Scientist: The target is acyl carrier protein from Bacteroidota: MTERIIAFIRQNLLVGQDEAPIPPDEDLLGSGLVDSIGMMQLIAHLESEYGLKVPPEDLTIENFMTPEAISRYLKARGVQANTAPAPKSPNAP

The starting design is an 87-residue minibinder: SLMKKLKKILEEFKERIREEFDDDDLKVEAEYESLKDKNVYTIEIEDKDNKLEVTLVVPKTDDEEMIIREFYFLLMHAEAKYKRLKQ

Here is the predicted structure of the unmutated complex.
């Protein structure tokens, strides 16, 4: 999960750059690697990919500062739980 | 109302960062402005040694949920930069 998040950032949010590895604990906003618009695009992508909606009050640095924090947030929102026990629809056999 | 919601969000943010950085005198001011083709969000955070300003400019929307969401992104960005500044 963390690696997918890093891959998306590298492929889509680093305009004109292709270089340094992004560590899982990189402070995305504080370092300037991602700006506010980039973070909005990242979160919209995650909402679409995982079928969730991030309530605005969850938009905190504790949840989204680093790729690792984002991964923890998604797990807490049930992303792993939804993929492990049930199909996309609980009613689908 | 939207302005009341934004003000409440800002007050909660102020309380949190004042507590986190143990500084009751932190000055935090934020503004939302709807212009012709864009929305502009600005925040300043100032302590006795530092002044930080962050601006977010995005395409105009009248969707209140989106405006609130964009305001939270501004706050998150400002807190991240302020935290790094204090390290």
């Amino acid at each position: 999960m963390t690696e997918r998040i890093i891959a998306f950032i590298r492929q889509n949010l680093l305009v004109g750059q292709d270089e340094a590895p992004i560590p899982p604990d990189e402070d995305l906003l504080g370092s300037g690697l991602v700006d506010s618009i980039g973070m909005m695009q990242l979160i919209a992508h995650l909402e679409s990919e995982y079928g969730l909606k991030v309530p605005p009050e969850d938009l905190t640095i504790e949840n989204f500062m680093t790729p690792e924090a984002i991964s923890r947030y998604l797990k807490a929102r049930g992303v792993q739980a939804n993929t492990a026990p049930a199909p996309k629809s609980p009613n689908a056999p | 109302s939207l302005m009341k919601k934004l003000k409440k969000i800002l007050e909660e943010f102020k309380e949190r960062i004042r507590e986190e950085f143990d500084d009751d005198d932190l000055k935090v001011e934020a503004e939302y402005e709807s212009l012709k083709d864009k929305n502009v969000y600005t925040i300043e955070i100032e302590d006795k040694d530092n002044k930080l300003e962050v601006t977010l400019v995005v395409p105009k929307t009248d969707d209140e949920e989106m405006i609130i969401r964009e305001f939270y992104f501004l706050l998150m960005h400002a807190e991240a930069k302020y935290k790094r500044l204090k390290q």

All structures and binding outcomes here are computed predictions, not measurements.

The first round edits the binder with Tyr72→Lys/Phe73→Ile/His77→Glu/Tyr82→Trp. What happens?

Colleague: Tyr72 rests on target Pro56, Glu57 and Leu59, and Phe73 on target Met39, Met40, Ile43 and Leu59. His77 touches target Leu29 and Asp35 and hydrogen-bonds to Ser36, while Tyr82 has no steady contact.

The variant ranks better and becomes the best design so far. Lys72 hydrogen-bonds to the target's Pro56 backbone, Ile73 adds target Ser36 to the old contacts, and Glu77 bonds to both that serine's side chain and backbone. A carboxylate plausibly suits this start of a target helix, though no single edit can take the credit.

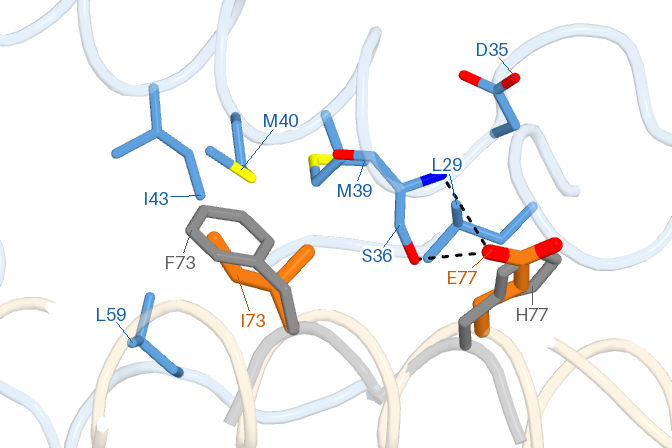
Phe73→Ile/His77→Glu near target Ser36, Met40 and Ile43, with old side chains gray, new ones orange and target residues blue. Throughout, dashed lines are the polar contacts of just the one model drawn; only those that persist from model to model count as bonds in the text.

Scientist: With those four edits kept, what about Glu65→Pro/Ala80→Glu?

Colleague: Glu65 forms a salt bridge with target Lys53, and Ala80 touches target Leu29 and Ile61. Predicted binding is worse. Proline loses the bridge, and Glu80 reaches target Met65 but lies near the negatively charged Asp27. Lost attraction and added repulsion may both contribute.

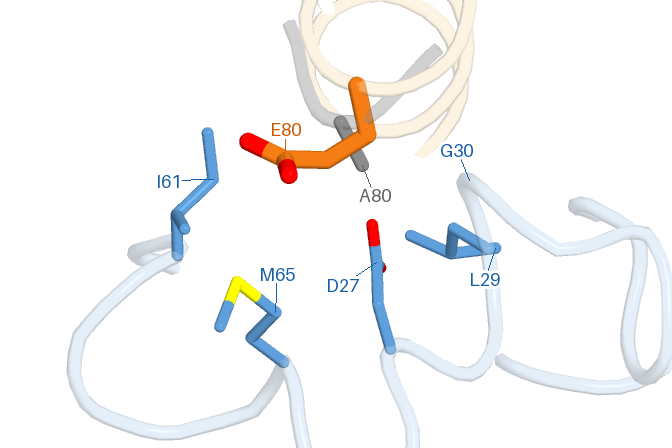
Ala80→Glu beside target Asp27, Leu29, Ile61 and Met65.

Scientist: And Val57→Asn/Lys72→Glu/Leu74→Tyr/Glu79→Tyr?

Colleague: Val57 and Leu74 graze target Ile37 and Ser36, respectively. Lys72 holds target Pro56 and Leu59, and Glu79 meets target Ile61. This round ranks worse. Glu72 keeps only the Leu59 contact, while the other edited positions keep their partners. A likely cost is the backbone hydrogen bond, which glutamate cannot donate.

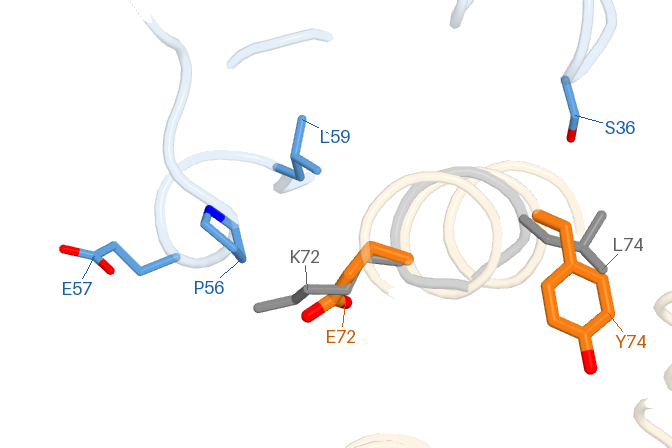
Lys72→Glu/Leu74→Tyr with target Ser36, Pro56 and Leu59.

Scientist: How does Ile73→Asp/Arg84→Glu fare?

Colleague: Ile73, on the binder's second helix, sits among target Ser36, Met39, Met40, Ile43 and Leu59. Arg84 lies against target Gly30 and Ser31. The pair ranks far worse, and the binder cannot be placed reliably, so its new contacts are unknown. Burying a charge in a hydrophobic patch is a plausible cause.

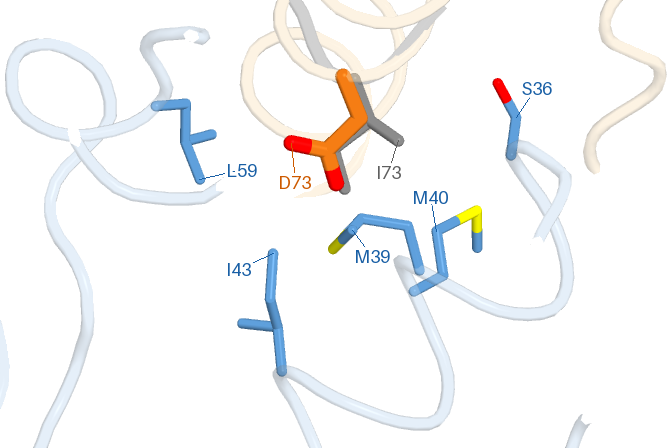
Ile73→Asp, overlaid on the earlier design's pose, among target Met39, Met40, Ile43 and Leu59.

Scientist: What comes of Met76→Phe/Glu79→Asp?

Colleague: Met76 contacts target Leu59, Thr60, Ile61 and Phe64, and Glu79 shares Ile61. The design is predicted to bind worse. Phe76 loses target Phe64, while Asp79 still reaches Ile61. A rigid ring may fit less well than flexible methionine, but the shorter acid could also matter.

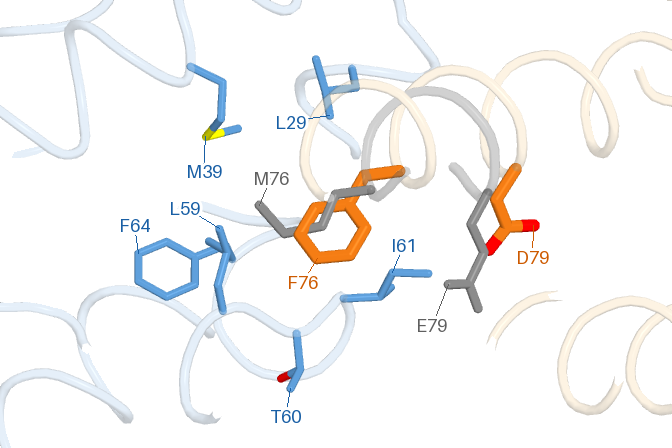
Met76→Phe/Glu79→Asp against target Leu59, Thr60, Ile61 and Phe64.

Scientist: What about Val58→Met/Glu77→Trp?

Colleague: Val58, on the binder's third strand, touches target Met40, and Glu77 hydrogen-bonds to target Ser36. The ranking is far worse. Met58 keeps its partner, and Trp77 lies against target Leu29, Asp35 and Ser36 without the hydrogen bonds. Bulk seems a poor substitute for that polar pairing.

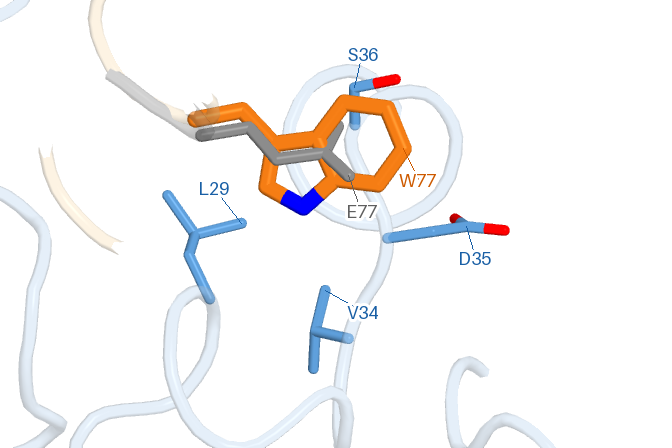
Glu77→Trp beside target Leu29, Asp35 and Ser36.

Scientist: The next round is Val58→Asn/Leu74→Ala/Met76→Asn/Glu79→Tyr. How does it compare?

Colleague: Val58 meets target Met40, Leu74 skims target Ser36, Met76 spans target Leu59 to Ile61 plus Phe64, and Glu79 touches target Ile61. Binding is predicted to be far worse. Asn76 bonds to the target's Leu59 backbone but loses Thr60 and Phe64, and binder Leu56 leaves target Met40. The new bond probably cannot repay the lost hydrophobic packing.

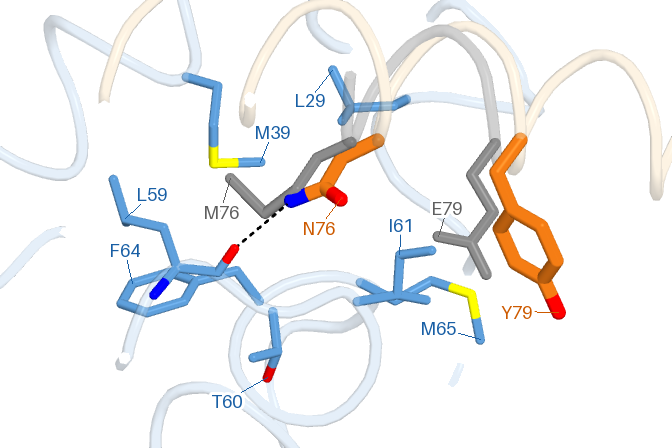
Met76→Asn/Glu79→Tyr with target Leu59, Thr60, Ile61 and Phe64.

Scientist: And Glu79→Leu/Lys83→Arg?

Colleague: Glu79 lies against target Ile61, and Lys83 only brushes target Met65. This pair ranks better and is carried forward in the best design so far. Leu79 and Arg83 both contact target Ile61. Elsewhere, binder Arg16 gains a salt bridge to target Glu62 and binder Arg69 a hydrogen bond to the target's Val54 backbone, although binder Met76 loses target Phe64. Leucine probably suits the nonpolar isoleucine better than an acid does, but arginine may share the credit.

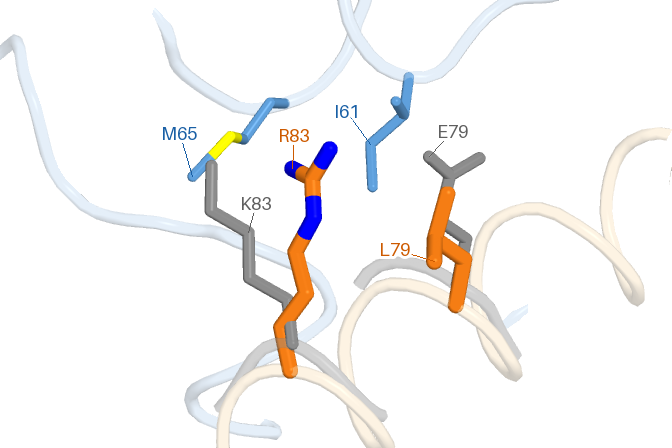
Glu79→Leu/Lys83→Arg near target Ile61 and Met65.

Scientist: From there, what does Arg16→Lys/Val58→Ile/Glu70→Trp/Ala80→Met do?

Colleague: Arg16 pairs with target Glu62, Glu70 touches target Met40, which Val58 now just grazes, and Ala80 meets target Leu29. The result ranks far worse. Lys16 and Ile58 have no steady contact, while Trp70 adds target Ile37 and Met80 adds target Asp27, Ile61 and Met65. Binder Met76 loses target Leu59, so the extra bulk may disturb the helix's seating.

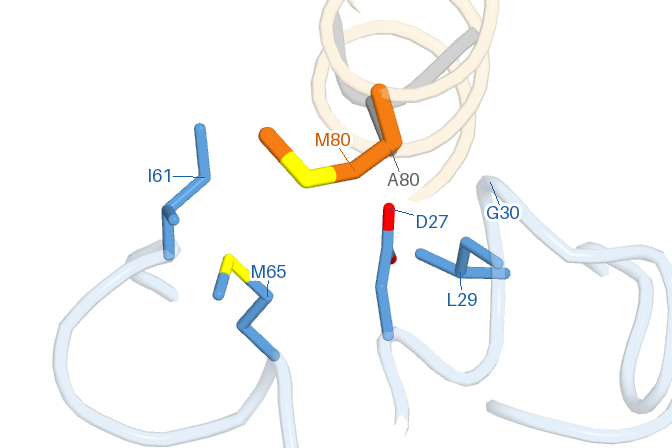
Ala80→Met among target Asp27, Leu29, Ile61 and Met65.

Scientist: How about Asp22→Asn/Leu56→Lys/Phe71→Leu/Ile73→Ala?

Colleague: Asp22 and Phe71 make no lasting target contact. Leu56 covers target Ser36, Ile37 and Met40, and Ile73 covers target Ser36, Met39, Met40 and Ile43. This variant is predicted to bind far worse. Lys56 loses target Met40, and Ala73 retains only that residue, suggesting that too little hydrophobic surface remains against this target helix.

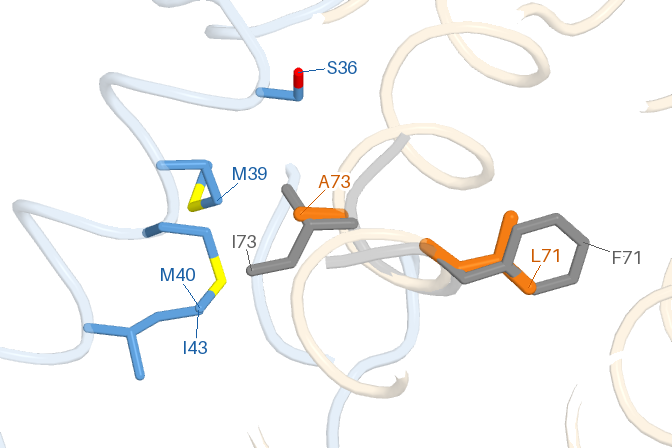
Phe71→Leu/Ile73→Ala with target Ser36, Met39, Met40 and Ile43.

Scientist: What follows from Arg16→Ala/Leu79→Tyr?

Colleague: Arg16 bridges to target Glu62, and Leu79 rests on target Ile61. The design ranks worse. Tyr79 keeps that contact, but the salt bridge disappears, as does binder Arg69's bond to target Val54. Those losses may be responsible, though a poorer fit for tyrosine cannot be excluded.

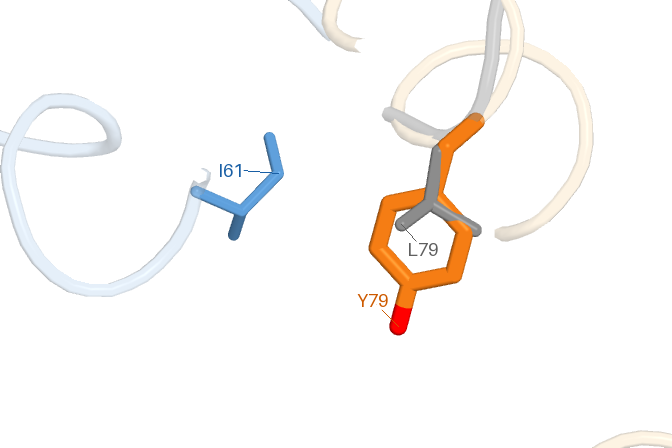
Leu79→Tyr beside target Ile61.

Scientist: And Ala30→Gly/Glu31→Lys/Lys72→Phe/Ile73→Ala?

Colleague: Ala30 and Glu31, on the binder's first strand, lack steady target contacts. Lys72 holds target Pro56 and Leu59, and Ile73 fills the patch around target Met39. Predicted binding is far worse. The binder shifts, with Phe72 against target Ile43, Leu59, Thr60 and Phe64, and Ala73 touching only target Ser36. The ring may be moving into space that isoleucine vacates, at the expense of the earlier fit.

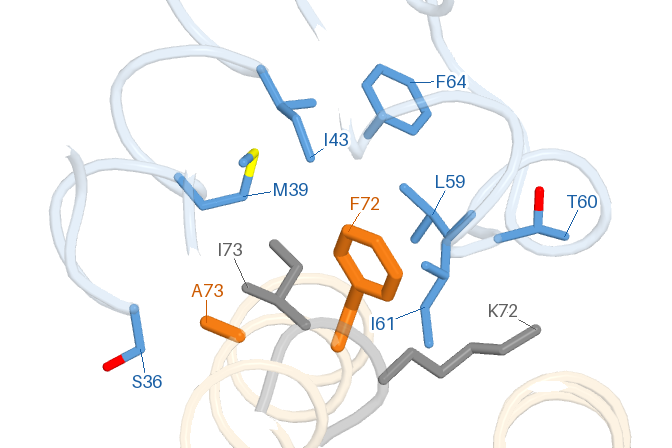
Lys72→Phe/Ile73→Ala near target Ser36, Ile43, Leu59 and Phe64.

Scientist: What happens with Glu19→Lys/Glu70→Met?

Colleague: Glu19 has no steady target partner, and Glu70 lies on target Met40. This round ranks worse. Met70 touches the same residue and Lys19 gains nothing, so the contacts do not explain the result.

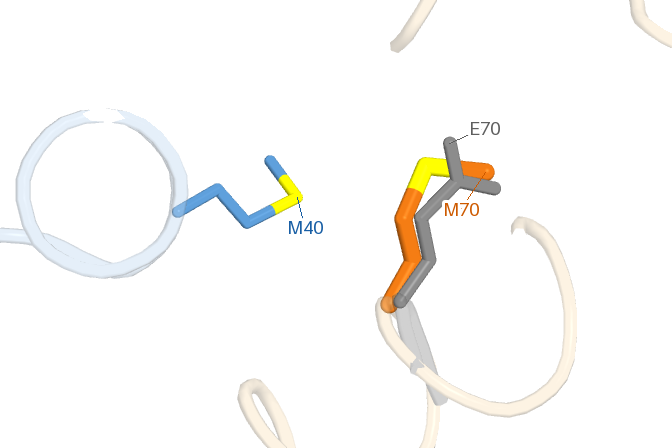
Glu70→Met beside target Met40.

Scientist: How does Leu56→Arg/Arg69→Lys compare?

Colleague: Leu56 covers target Ser36, Ile37 and Met40. Arg69 forms a salt bridge with target Glu47, bonds to the Val54 backbone and touches Leu59. The pair ranks far worse. Lys69 preserves those interactions and adds target Pro55 and Pro56, whereas Arg56 hydrogen-bonds to target Ser36 but loses Met40. That points tentatively to position 56, where lysine loses the same contact.

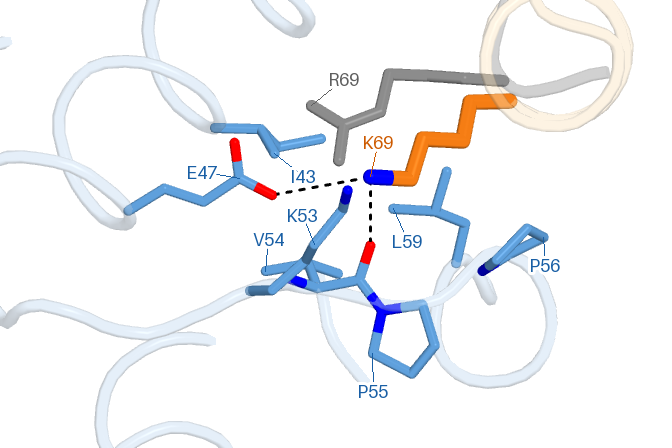
Arg69→Lys with target Glu47, Val54, Pro55, Pro56 and Leu59.

Scientist: What about Leu56→Phe/Leu74→Ile/Met76→Gln/Glu77→Lys?

Colleague: Leu56 and, faintly, Leu74 touch target Ser36, to which Glu77 hydrogen-bonds. Met76 lies along target Leu59 to Ile61. The ranking is far worse, and no trustworthy arrangement of the complex emerges. Lysine cannot accept hydrogen bonds as glutamate does, and glutamine makes a hydrophobic contact polar, so either could contribute.

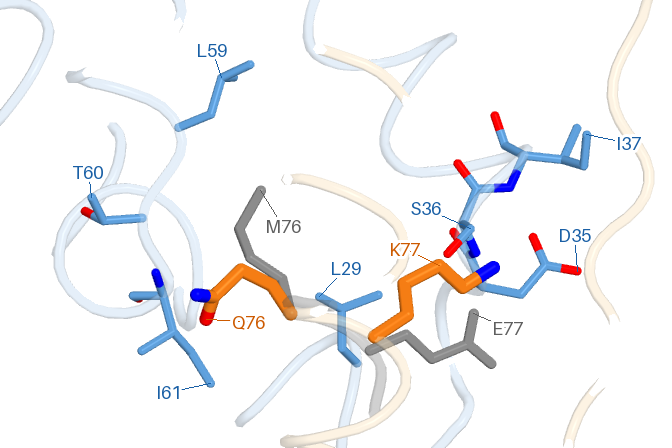
Met76→Gln/Glu77→Lys, overlaid on the earlier design's pose, near target Asp35, Ser36, Leu59 and Ile61.

Scientist: And Ile73→Met/Leu74→Phe/Glu77→Trp/Lys81→Leu?

Colleague: Ile73 and Glu77 both engage target Ser36, Leu74 skims it, and Lys81 grazes target Leu29 and Gly30. The variant is predicted to bind far worse. Met73 keeps target Met39, Met40 and Ile43 but loses Ser36, while Phe74 and Leu81 remain marginal. Trp77 again lacks the hydrogen bonds, a likely cost in both rounds containing it.

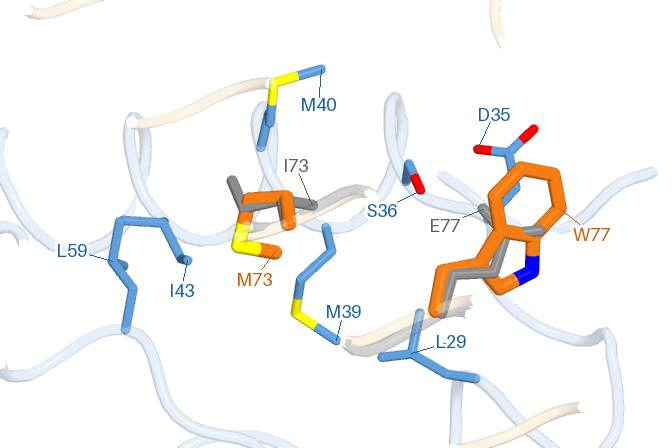
Ile73→Met/Glu77→Trp among target Asp35, Ser36, Met39 and Met40.

Scientist: What does Leu2→Ile/Arg16→Lys/Ile73→Phe/Ala80→Gly give?

Colleague: Leu2 has no steady contact, Arg16 pairs with target Glu62, Ile73 occupies the patch around target Met39, and Ala80 touches target Leu29. It ranks far worse. Lys16 keeps the bridge this time, and Phe73 adds target Leu59 and a backbone hydrogen bond to Ser36, but Gly80 loses target Leu29. Glycine may also destabilize the binder's helix, though the contacts alone hardly explain so large a drop.

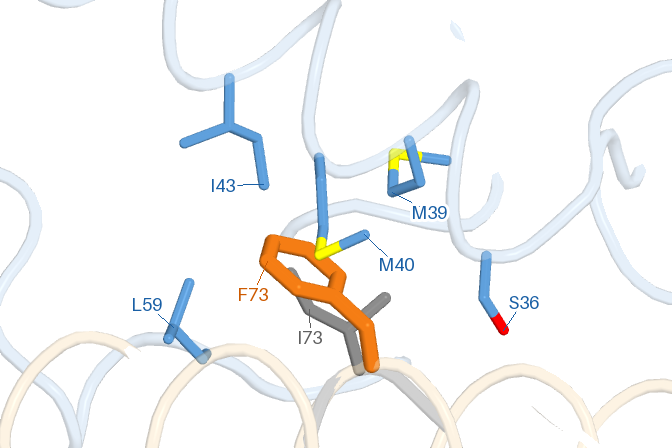
Ile73→Phe with target Ser36, Met39, Met40, Ile43 and Leu59.

Scientist: Which design is best overall?

Colleague: The one carrying Tyr72→Lys/Phe73→Ile/His77→Glu/Glu79→Leu/Tyr82→Trp/Lys83→Arg. It ranks far better than the start, and its interface is predicted with confidence.

Its sequence is: SLMKKLKKILEEFKERIREEFDDDDLKVEAEYESLKDKNVYTIEIEDKDNKLEVTLVVPKTDDEEMIIREFKILLMEALAKWRRLKQ

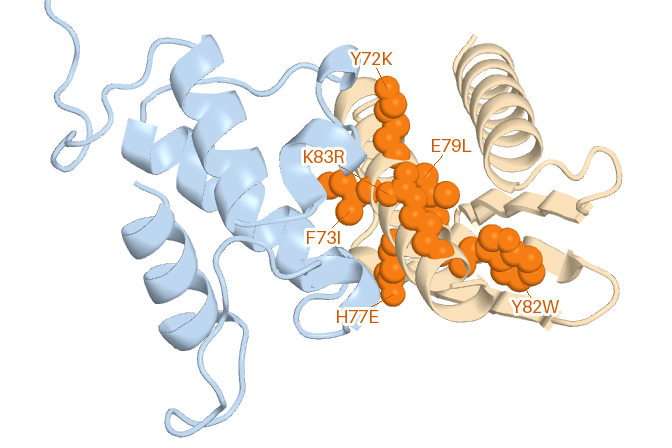
The final complex, with the target pale blue, the binder pale orange and side chains that differ from the start as orange spheres.

Scientist: So what does this target want from a binder?

Colleague: The predictions favor a helix with a hydrophobic face, supported by a strand. Binder Ile73 and Leu56 cover the target helix around Met40, Met76 and Leu79 cover target Leu59 to Ile61, and small Ala80 fits against target Leu29.

Around these, they favor well-matched polar groups: an acceptor, Glu77, for target Ser36, and donors, Lys72 and Arg69, for the target backbone at Pro56 and Val54. Binder Arg69 and Arg16 also supply positive charges for target Glu47 and Glu62.

Because the edits come in groups, each preference is an inference. Still, the predictions argue against charge at binder position 56, an acid or alanine at 73, polar or aromatic replacements at 76, tryptophan or lysine at 77, and bulk, negative charge or glycine at 80.